# Replacements in a nanobody designed against a MazF family regulator

The starting design is a 125-residue nanobody that sits with CDR2 and CDR3 against its target, a MazF family transcriptional regulator from Pseudonocardiales. All structures and binding effects described here are computed, not measured.

Target sequence: MRRGEVWRYRSVIEREGRSPLRLILSADSLIASSSVPTVYGAHFADTDPQSLVAVRVGEFGWANLVEIDRPLRSRLIERVGEATTVEMEQIDNALRATFEL

Starting design: QVQLVESGGGSVQAGGSLRLSCAASGNISSLVAMGWFRQGPGKEREGVASIALGYNLAYYTDSVKGRFTISQDNAKNTIYLQMNSLKPEDTAMYFCAGNIDLGKKWGDPAEYDYWGRGTQVTVSS

Structure prediction before any mutation:
């Protein structure tokens, strides 16, 4: 697991119409830590939210930076792809806008 | 308290180019996004392109992707719309809009707080 990968999340309760995907946002050094059981992830939207802080990532949908959660690693069950370098540059800019950095 | 002034509209043949400018003045420190909307004859106002100020994030309606480019100057008080490969369907009054809420939709005119008076773009076949 590395920053910028797209993983399938298994929720406790299935929610219809909601993507099970997460874009991994945590730094690689935190992802590699055995002391940290969670990672930060952005939710995906299946339709364009028209948000200034949502970024299209390949065929996975829109990574929505107002919807960041902290899933347990054990619930991220399958790597389904990764964002490109250009897409991650846009994700980084959207994160800076979201957190006023 | 924010004034938006558009310029650069005019008439052009199909396939031509125009560059619109929008200068923001007044109490501009609260602006987080600016964008371009257009209203054609007998149509509703629609979003064209928007930019999150200072973050190099731009969004476009599908019909202008690859033809139009929104940009911001270094002073962050002026935005531009470079319109290339213009079509008769692009004929409209173009409005500059400003937003103080980053959580709103970029393409919905009801969600913008400040508006310019518009500049006409006419594309003849």
């Amino acid at each position: 697991m590395r920053r910028g990968e797209v993983w399938r999340y298994r929720s406790v309760i299935e929610r219809e119409g909601r993507s099970p995907l997460r874009l991994i946002l945590s730094a690689d050094s935190l992802i590699a830590s055995s002391s940290v059981p969670t990672v930060y992830g952005a939710h995906f939207a299946d339709t364009d939210p028209q948000s200034l802080v949502a970024v299209r990532v390949g065929e996975f949908g829109w990574a929505n930076l107002v919807e960041i959660d902290r899933p347990l690693r054990s619930r991220l069950i399958e790597r389904v792809g990764e964002a490109t370098t250009v897409e991650m540059e846009q994700i980084d800019n959207a994160l800076r806008a979201t957190f006023e950095l | 308290q924010v004034q938006l002034v558009e310029s650069g509209g005019g008439s052009v043949q199909a396939g031509g180019s125009l560059r619109l400018s929008c200068a923001a003045s007044g109490n501009i420190s609260s602006l987080v996004a600016m964008g371009w909307f257009r209203q054609g004859p007998g149509k509703e106002r629609e979003g064209v392109a928007s930019i999150a100020l200072g973050y190099n994030l731009a969004y476009y309606t599908d019909s202008v992707k690859g033809r139009f480019t929104i940009s911001q100057d270094n002073a962050k008080n002026t935005i531009y719309l470079q319109m290339n490969s213009l079509k008769p369907e692009d004929t409209a009054m173009y409005f500059c809009a400003g937003n103080i809420d980053l959580g709103k939709k970029w393409g919905d005119p009801a969600e913008y707080d400040y508006w310019g008076r518009g500049t006409q773009v006419t594309v003849s076949s």

Numbering is sequential along each chain, and residues belong to the binder unless assigned to the target. In CDR2, Y55 and L57 lie on the target helix bearing N93, A94, R96 and A97, while Y59 hydrogen-bonds to the target backbone at L52 and A54. In CDR3, L102, K105 and W106 cover the target loop from Q50 to V53. Each mutant is built on and compared with the current lead, initially this design.

## Y55→D/N56→H

Y55 rests on target R96 and A97 and makes a backbone hydrogen bond to target N93, which N56 only grazes. Predicted affinity is much lower, and the mutant is dropped. No reliable binding pose emerges. Aspartate probably cannot cover the helix as the ring does, although histidine may contribute.

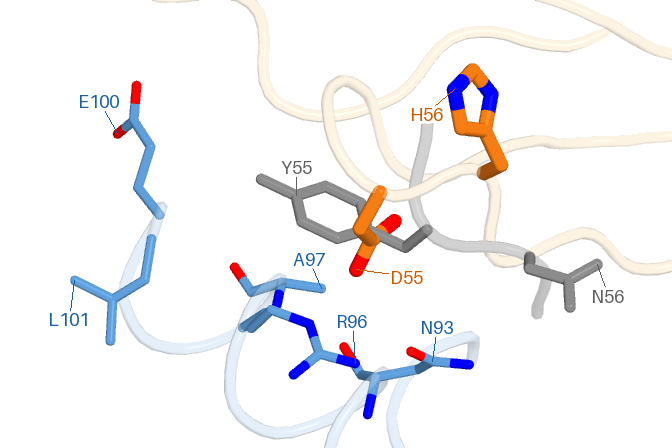
Y55→D/N56→H near target N93, R96 and A97, with old side chains gray, new ones orange and target residues blue. These views use one predicted model apiece and draw its polar contacts as dashes; the text follows the consensus of the predictions, so the two can differ.

## Y55→R/K104→D

Arginine replaces the tyrosine on the helix, and aspartate replaces K104, which brushes target Q50 and L52. The mutant has much lower predicted affinity and cannot be placed with confidence. Repulsion between R55 and target R96 is plausible, but inseparable here from the lost ring or the charge reversal at 104.

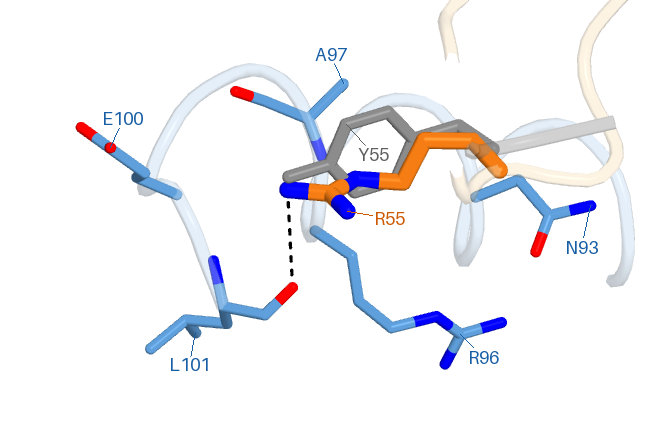
Y55→R beside target N93, R96, A97 and E100.

## K104→R

Alone this time, the lysine at the fringe of target Q50 and L52 becomes arginine. Predicted affinity is essentially unchanged, and the starting design remains the current lead. R104 has the same charge and marginal contacts, which likely explains the indifference.

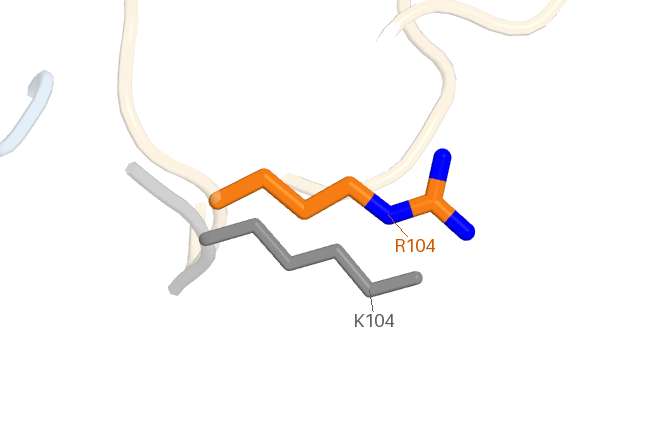
Close-up of K104→R.

## Y55→I/N56→S

Isoleucine takes the ring's place over target R96 and A97, and serine shortens its neighbour near target N93. Predicted affinity is far lower, so neither is kept. The pose is again uncertain, suggesting that hydrophobicity alone cannot substitute for tyrosine, unless losing N56 is responsible.

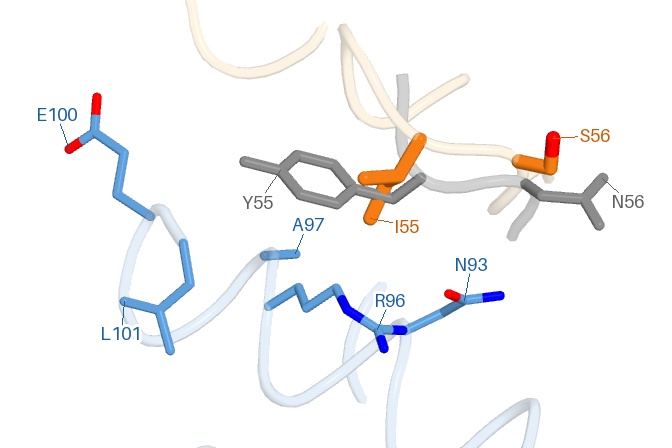
Y55→I/N56→S with target N93, R96 and A97.

## G103→N/G107→R

Two CDR3 glycines with no persistent target contact acquire side chains. Predicted affinity is higher, and this mutant becomes the current lead. N103 hydrogen-bonds to target S51 and leans on target V66, while R107 lies along target Q50. The L102 backbone gains hydrogen bonds to target S51 and L52, and the N56 backbone to target N93. Together the replacements may both extend the interface and steady a flexible loop.

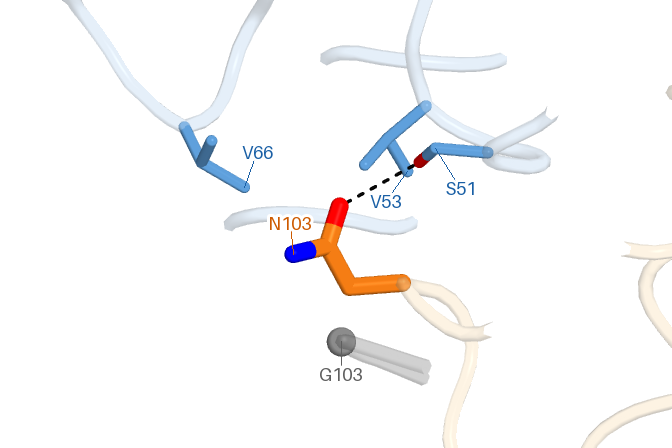
G103→N beside target S51, V53 and V66.

## I100→T/Y112→W

Neither of these CDR3 residues contacts the target consistently. The pair gives higher predicted affinity and is carried forward. T100 and W112 also stay off the target, but the R107 backbone now hydrogen-bonds to target Q50. An indirect effect on loop shape is possible.

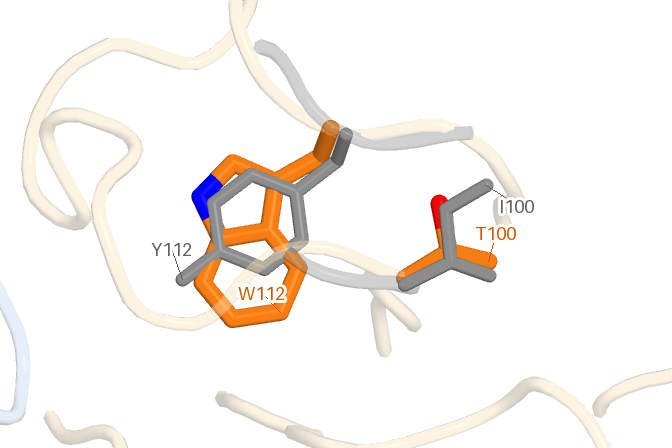
Close-up of I100→T/Y112→W.

## I51→R

I51, in CDR2, only skims target L52. With arginine here, predicted affinity is higher, and R51 joins the current lead. It is no more engaged than isoleucine, and the Y55 backbone loses its hydrogen bond to target N93. The contacts do not explain the gain.

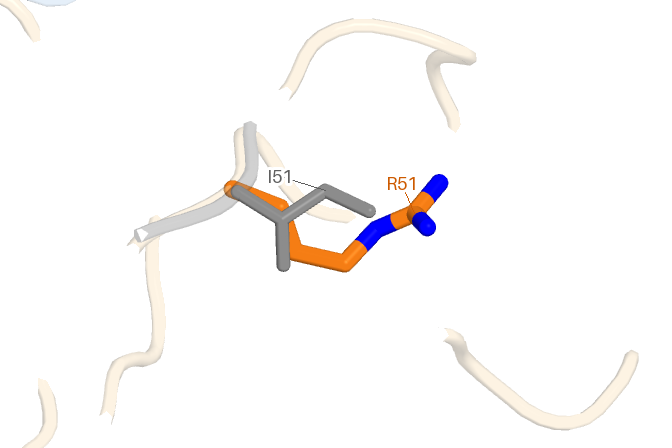
Close-up of I51→R.

## Y59→N/R107→Y

Y59 lies against target L52 and hydrogen-bonds to the target backbone at L52 and A54. In the current lead, R107 forms a salt bridge with target D48 besides holding target Q50. Predicted affinity is much lower for this mutant. N59 scarcely reaches the target, and Y107 meets target Q50 without the salt bridge. Backbone hydrogen bonds from A58 to target Q90 and from L102 to target S51 also disappear. Lost reach and lost charge could both matter.

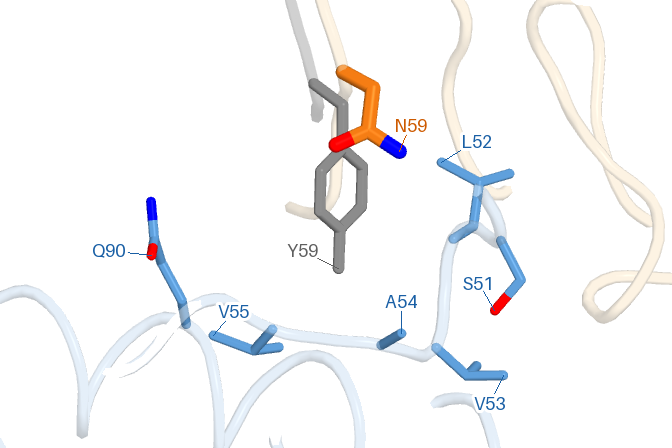
Y59→N near target S51, L52, A54 and Q90.

## L57→N

L57 nestles against target Q90, N93 and A94. Asparagine gives lower predicted affinity, so leucine stays. N57 finds a hydrogen bond to the target L52 backbone but retains only N93 among those helix contacts, and L102 and R107 lose hydrogen bonds to the target loop. The new polar contact apparently does not repay the loss of nonpolar packing.

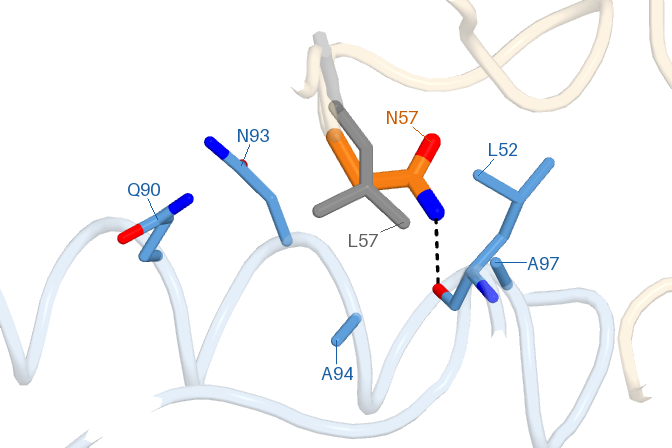
L57→N among target L52, Q90, N93 and A94.

## A33→G

A33, in CDR1, has only a glancing contact with target L52. Removing its methyl group leaves predicted affinity far lower, and alanine is retained. The unchanged contacts offer no explanation. Glycine might loosen the structure supporting the binding loops.

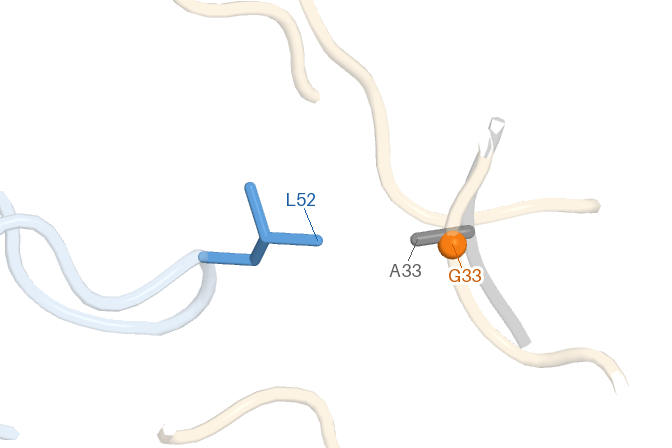
A33→G near target L52.

## N103→W/K105→Q

N103 hydrogen-bonds to target S51 and touches target V66, while K105 rests on target Q50. The result is much lower predicted affinity. Q105 keeps its predecessor's contact, and W103 spreads over target V53, V66 and T98 without the hydrogen bond. L102 loses its bond to target S51 and its packing against target V53 and A97, suggesting that the indole crowds it aside.

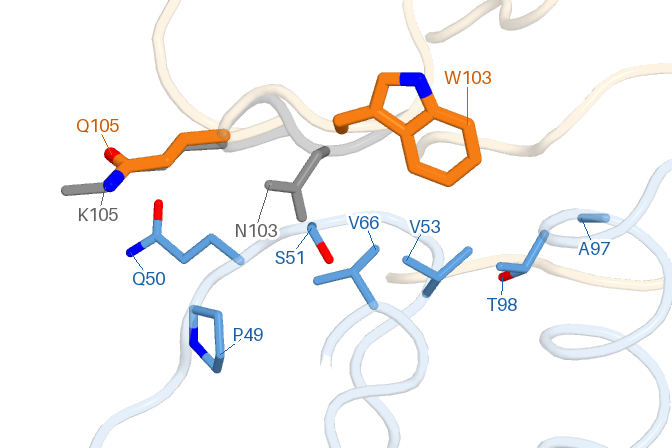
N103→W/K105→Q with target Q50, S51, V53, V66 and T98.

## L57→I/N103→G

The leucine on target Q90, N93 and A94 becomes its isomer, and the asparagine bonded to target S51 reverts to glycine. Predicted affinity falls far below that of the current lead. I57 touches target L52 and N93, G103 makes no lasting contact, and A58, Y59 and L102 all lose hydrogen bonding. Altered branching may fit the helix poorly, compounding the absence of the amide.

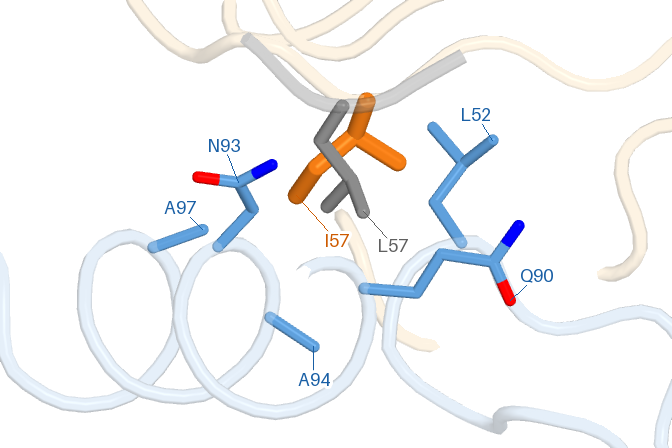
L57→I among target L52, Q90, N93 and A94.

## Y55→W/L57→Y

Both residues that cover the target helix between Q90 and A97 are enlarged. Predicted affinity is much lower. The new rings keep the helix contacts and add hydrogen bonds to the target backbone, W55 at L101 and Y57 at L52. However, Y59 loses its bond to target L52, A58 to target Q90, and R107 to target Q50. The extra bulk probably displaces established interactions.

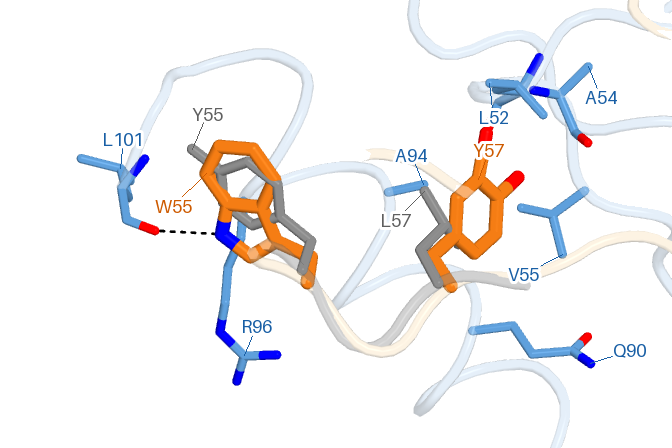
Y55→W/L57→Y with target L52, Q90, R96 and L101.

## W106→H/R107→L

W106 covers target Q50 and L52 and pairs backbone to backbone with the former, while R107 engages target D48 and Q50. This mutant shows far lower predicted affinity. H106 preserves the tryptophan's contacts and also meets target S51, but L107 hardly reaches the target. Losing the salt bridge is a likely cost, though the smaller ring may also count.

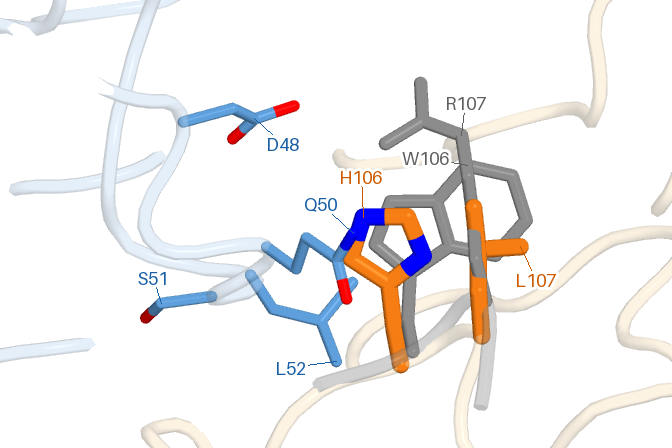
W106→H/R107→L beside target D48, Q50, S51 and L52.

## S50→F

Binder S50 sits just within reach of target L52. Predicted affinity is lower with phenylalanine, which is not kept. The ring gains no real contact, and the R107 backbone bond to target Q50 disappears, perhaps because the added volume nudges CDR3.

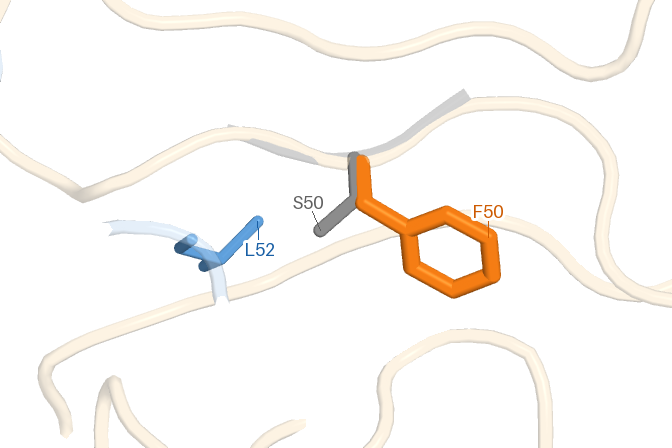
S50→F near target L52.

## N103→G/R107→G

The residues reaching target S51 and V66, and target D48 and Q50, both return to glycine. Predicted affinity is much lower. Their contacts largely vanish, along with the L102 bond to target S51 and the hold of L57 and A58 on target Q90. The pair seems to support the wider interface, though their separate shares remain unresolved.

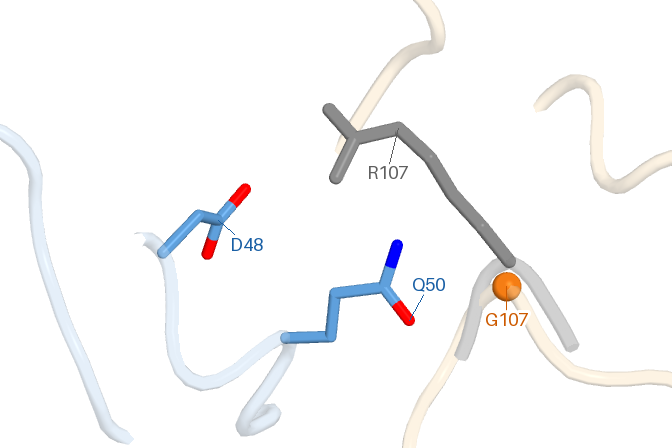
R107→G beside target D48 and Q50.

## N103→Y/K105→Y

Tyrosines replace the asparagine at target S51 and the lysine on target Q50. They yield far lower predicted affinity. Y103 lies on target V53 and V66, and Y105 on target P49 and Q50, but neither position 103 nor L102 now bonds to target S51. L102 also leaves target V53, and R107 loses its backbone bond to target Q50. Aromatic surface appears a poor trade for these interactions.

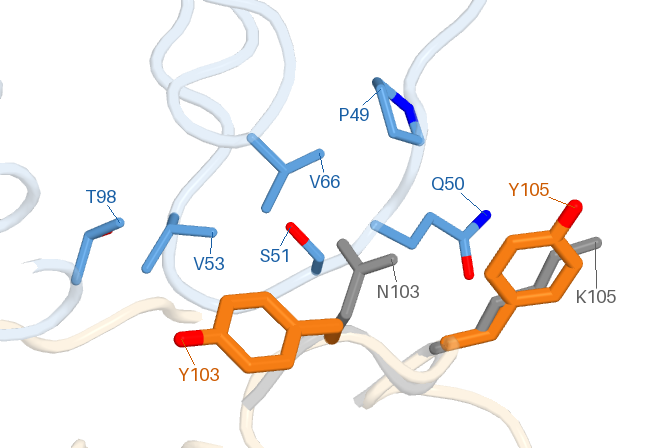
N103→Y/K105→Y with target P49, Q50, S51, V53 and V66.

## N103→K/K105→I

Lysine replaces the amide contacting target S51 and V66, and isoleucine takes the position against target Q50. Predicted affinity is much lower, and the current lead stands. Packing on target V66 and Q50 persists, but the hydrogen bonds to target S51 and the CDR2 contacts with target Q90 are lost. Lysine probably cannot reproduce the short amide's geometry, although I105 may share responsibility.

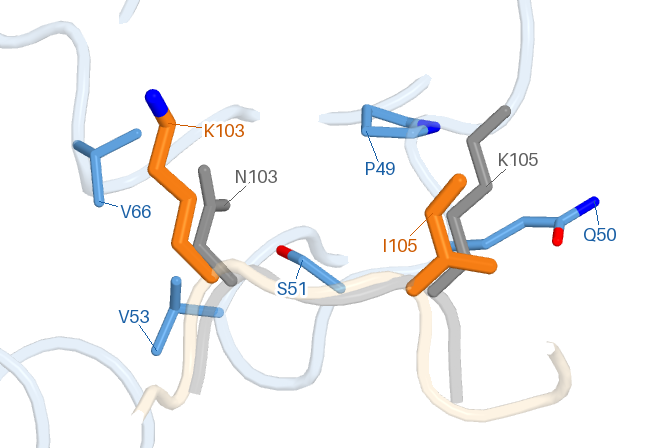
N103→K/K105→I with target Q50, S51 and V66.

## The final design and what the target favors

The best design carries I51→R/I100→T/G103→N/G107→R/Y112→W. Its predicted affinity is much higher than that of the starting design, and its interface is modelled with confidence.

Final design: QVQLVESGGGSVQAGGSLRLSCAASGNISSLVAMGWFRQGPGKEREGVASRALGYNLAYYTDSVKGRFTISQDNAKNTIYLQMNSLKPEDTAMYFCAGNTDLNKKWRDPAEWDYWGRGTQVTVSS

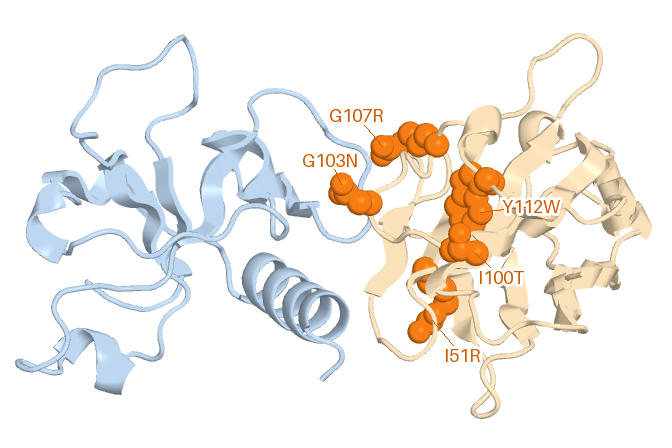
The final complex, with the target pale blue, the binder pale orange and side chains that differ from the start as orange spheres.

The predictions favor a binder that holds the target's helix and its D48–V53 loop together. In CDR2, that means tyrosine at 55 over target R96 and A97, leucine at 57 against the helix, and tyrosine at 59 reaching the target backbone, supported by backbone hydrogen bonds from N56 and A58. In CDR3, it means nonpolar packing and backbone pairing from L102 and W106, a short amide at 103 for target S51, and arginine at 107 for target D48, with K105 alongside target Q50. Most of these preferences are inferred from paired replacements, and that for L102 from contacts alone. The predictions also favor A33, a small residue at 50, R51 and the T100/W112 pair, despite little or no target contact.

They disfavor non-aromatic replacements at 55, a polar or reshaped side chain at 57, glycine or bulky residues at 103, and loss of the charge at 107. New contacts tend not to pay when they cost existing hydrogen bonds, particularly those to target S51.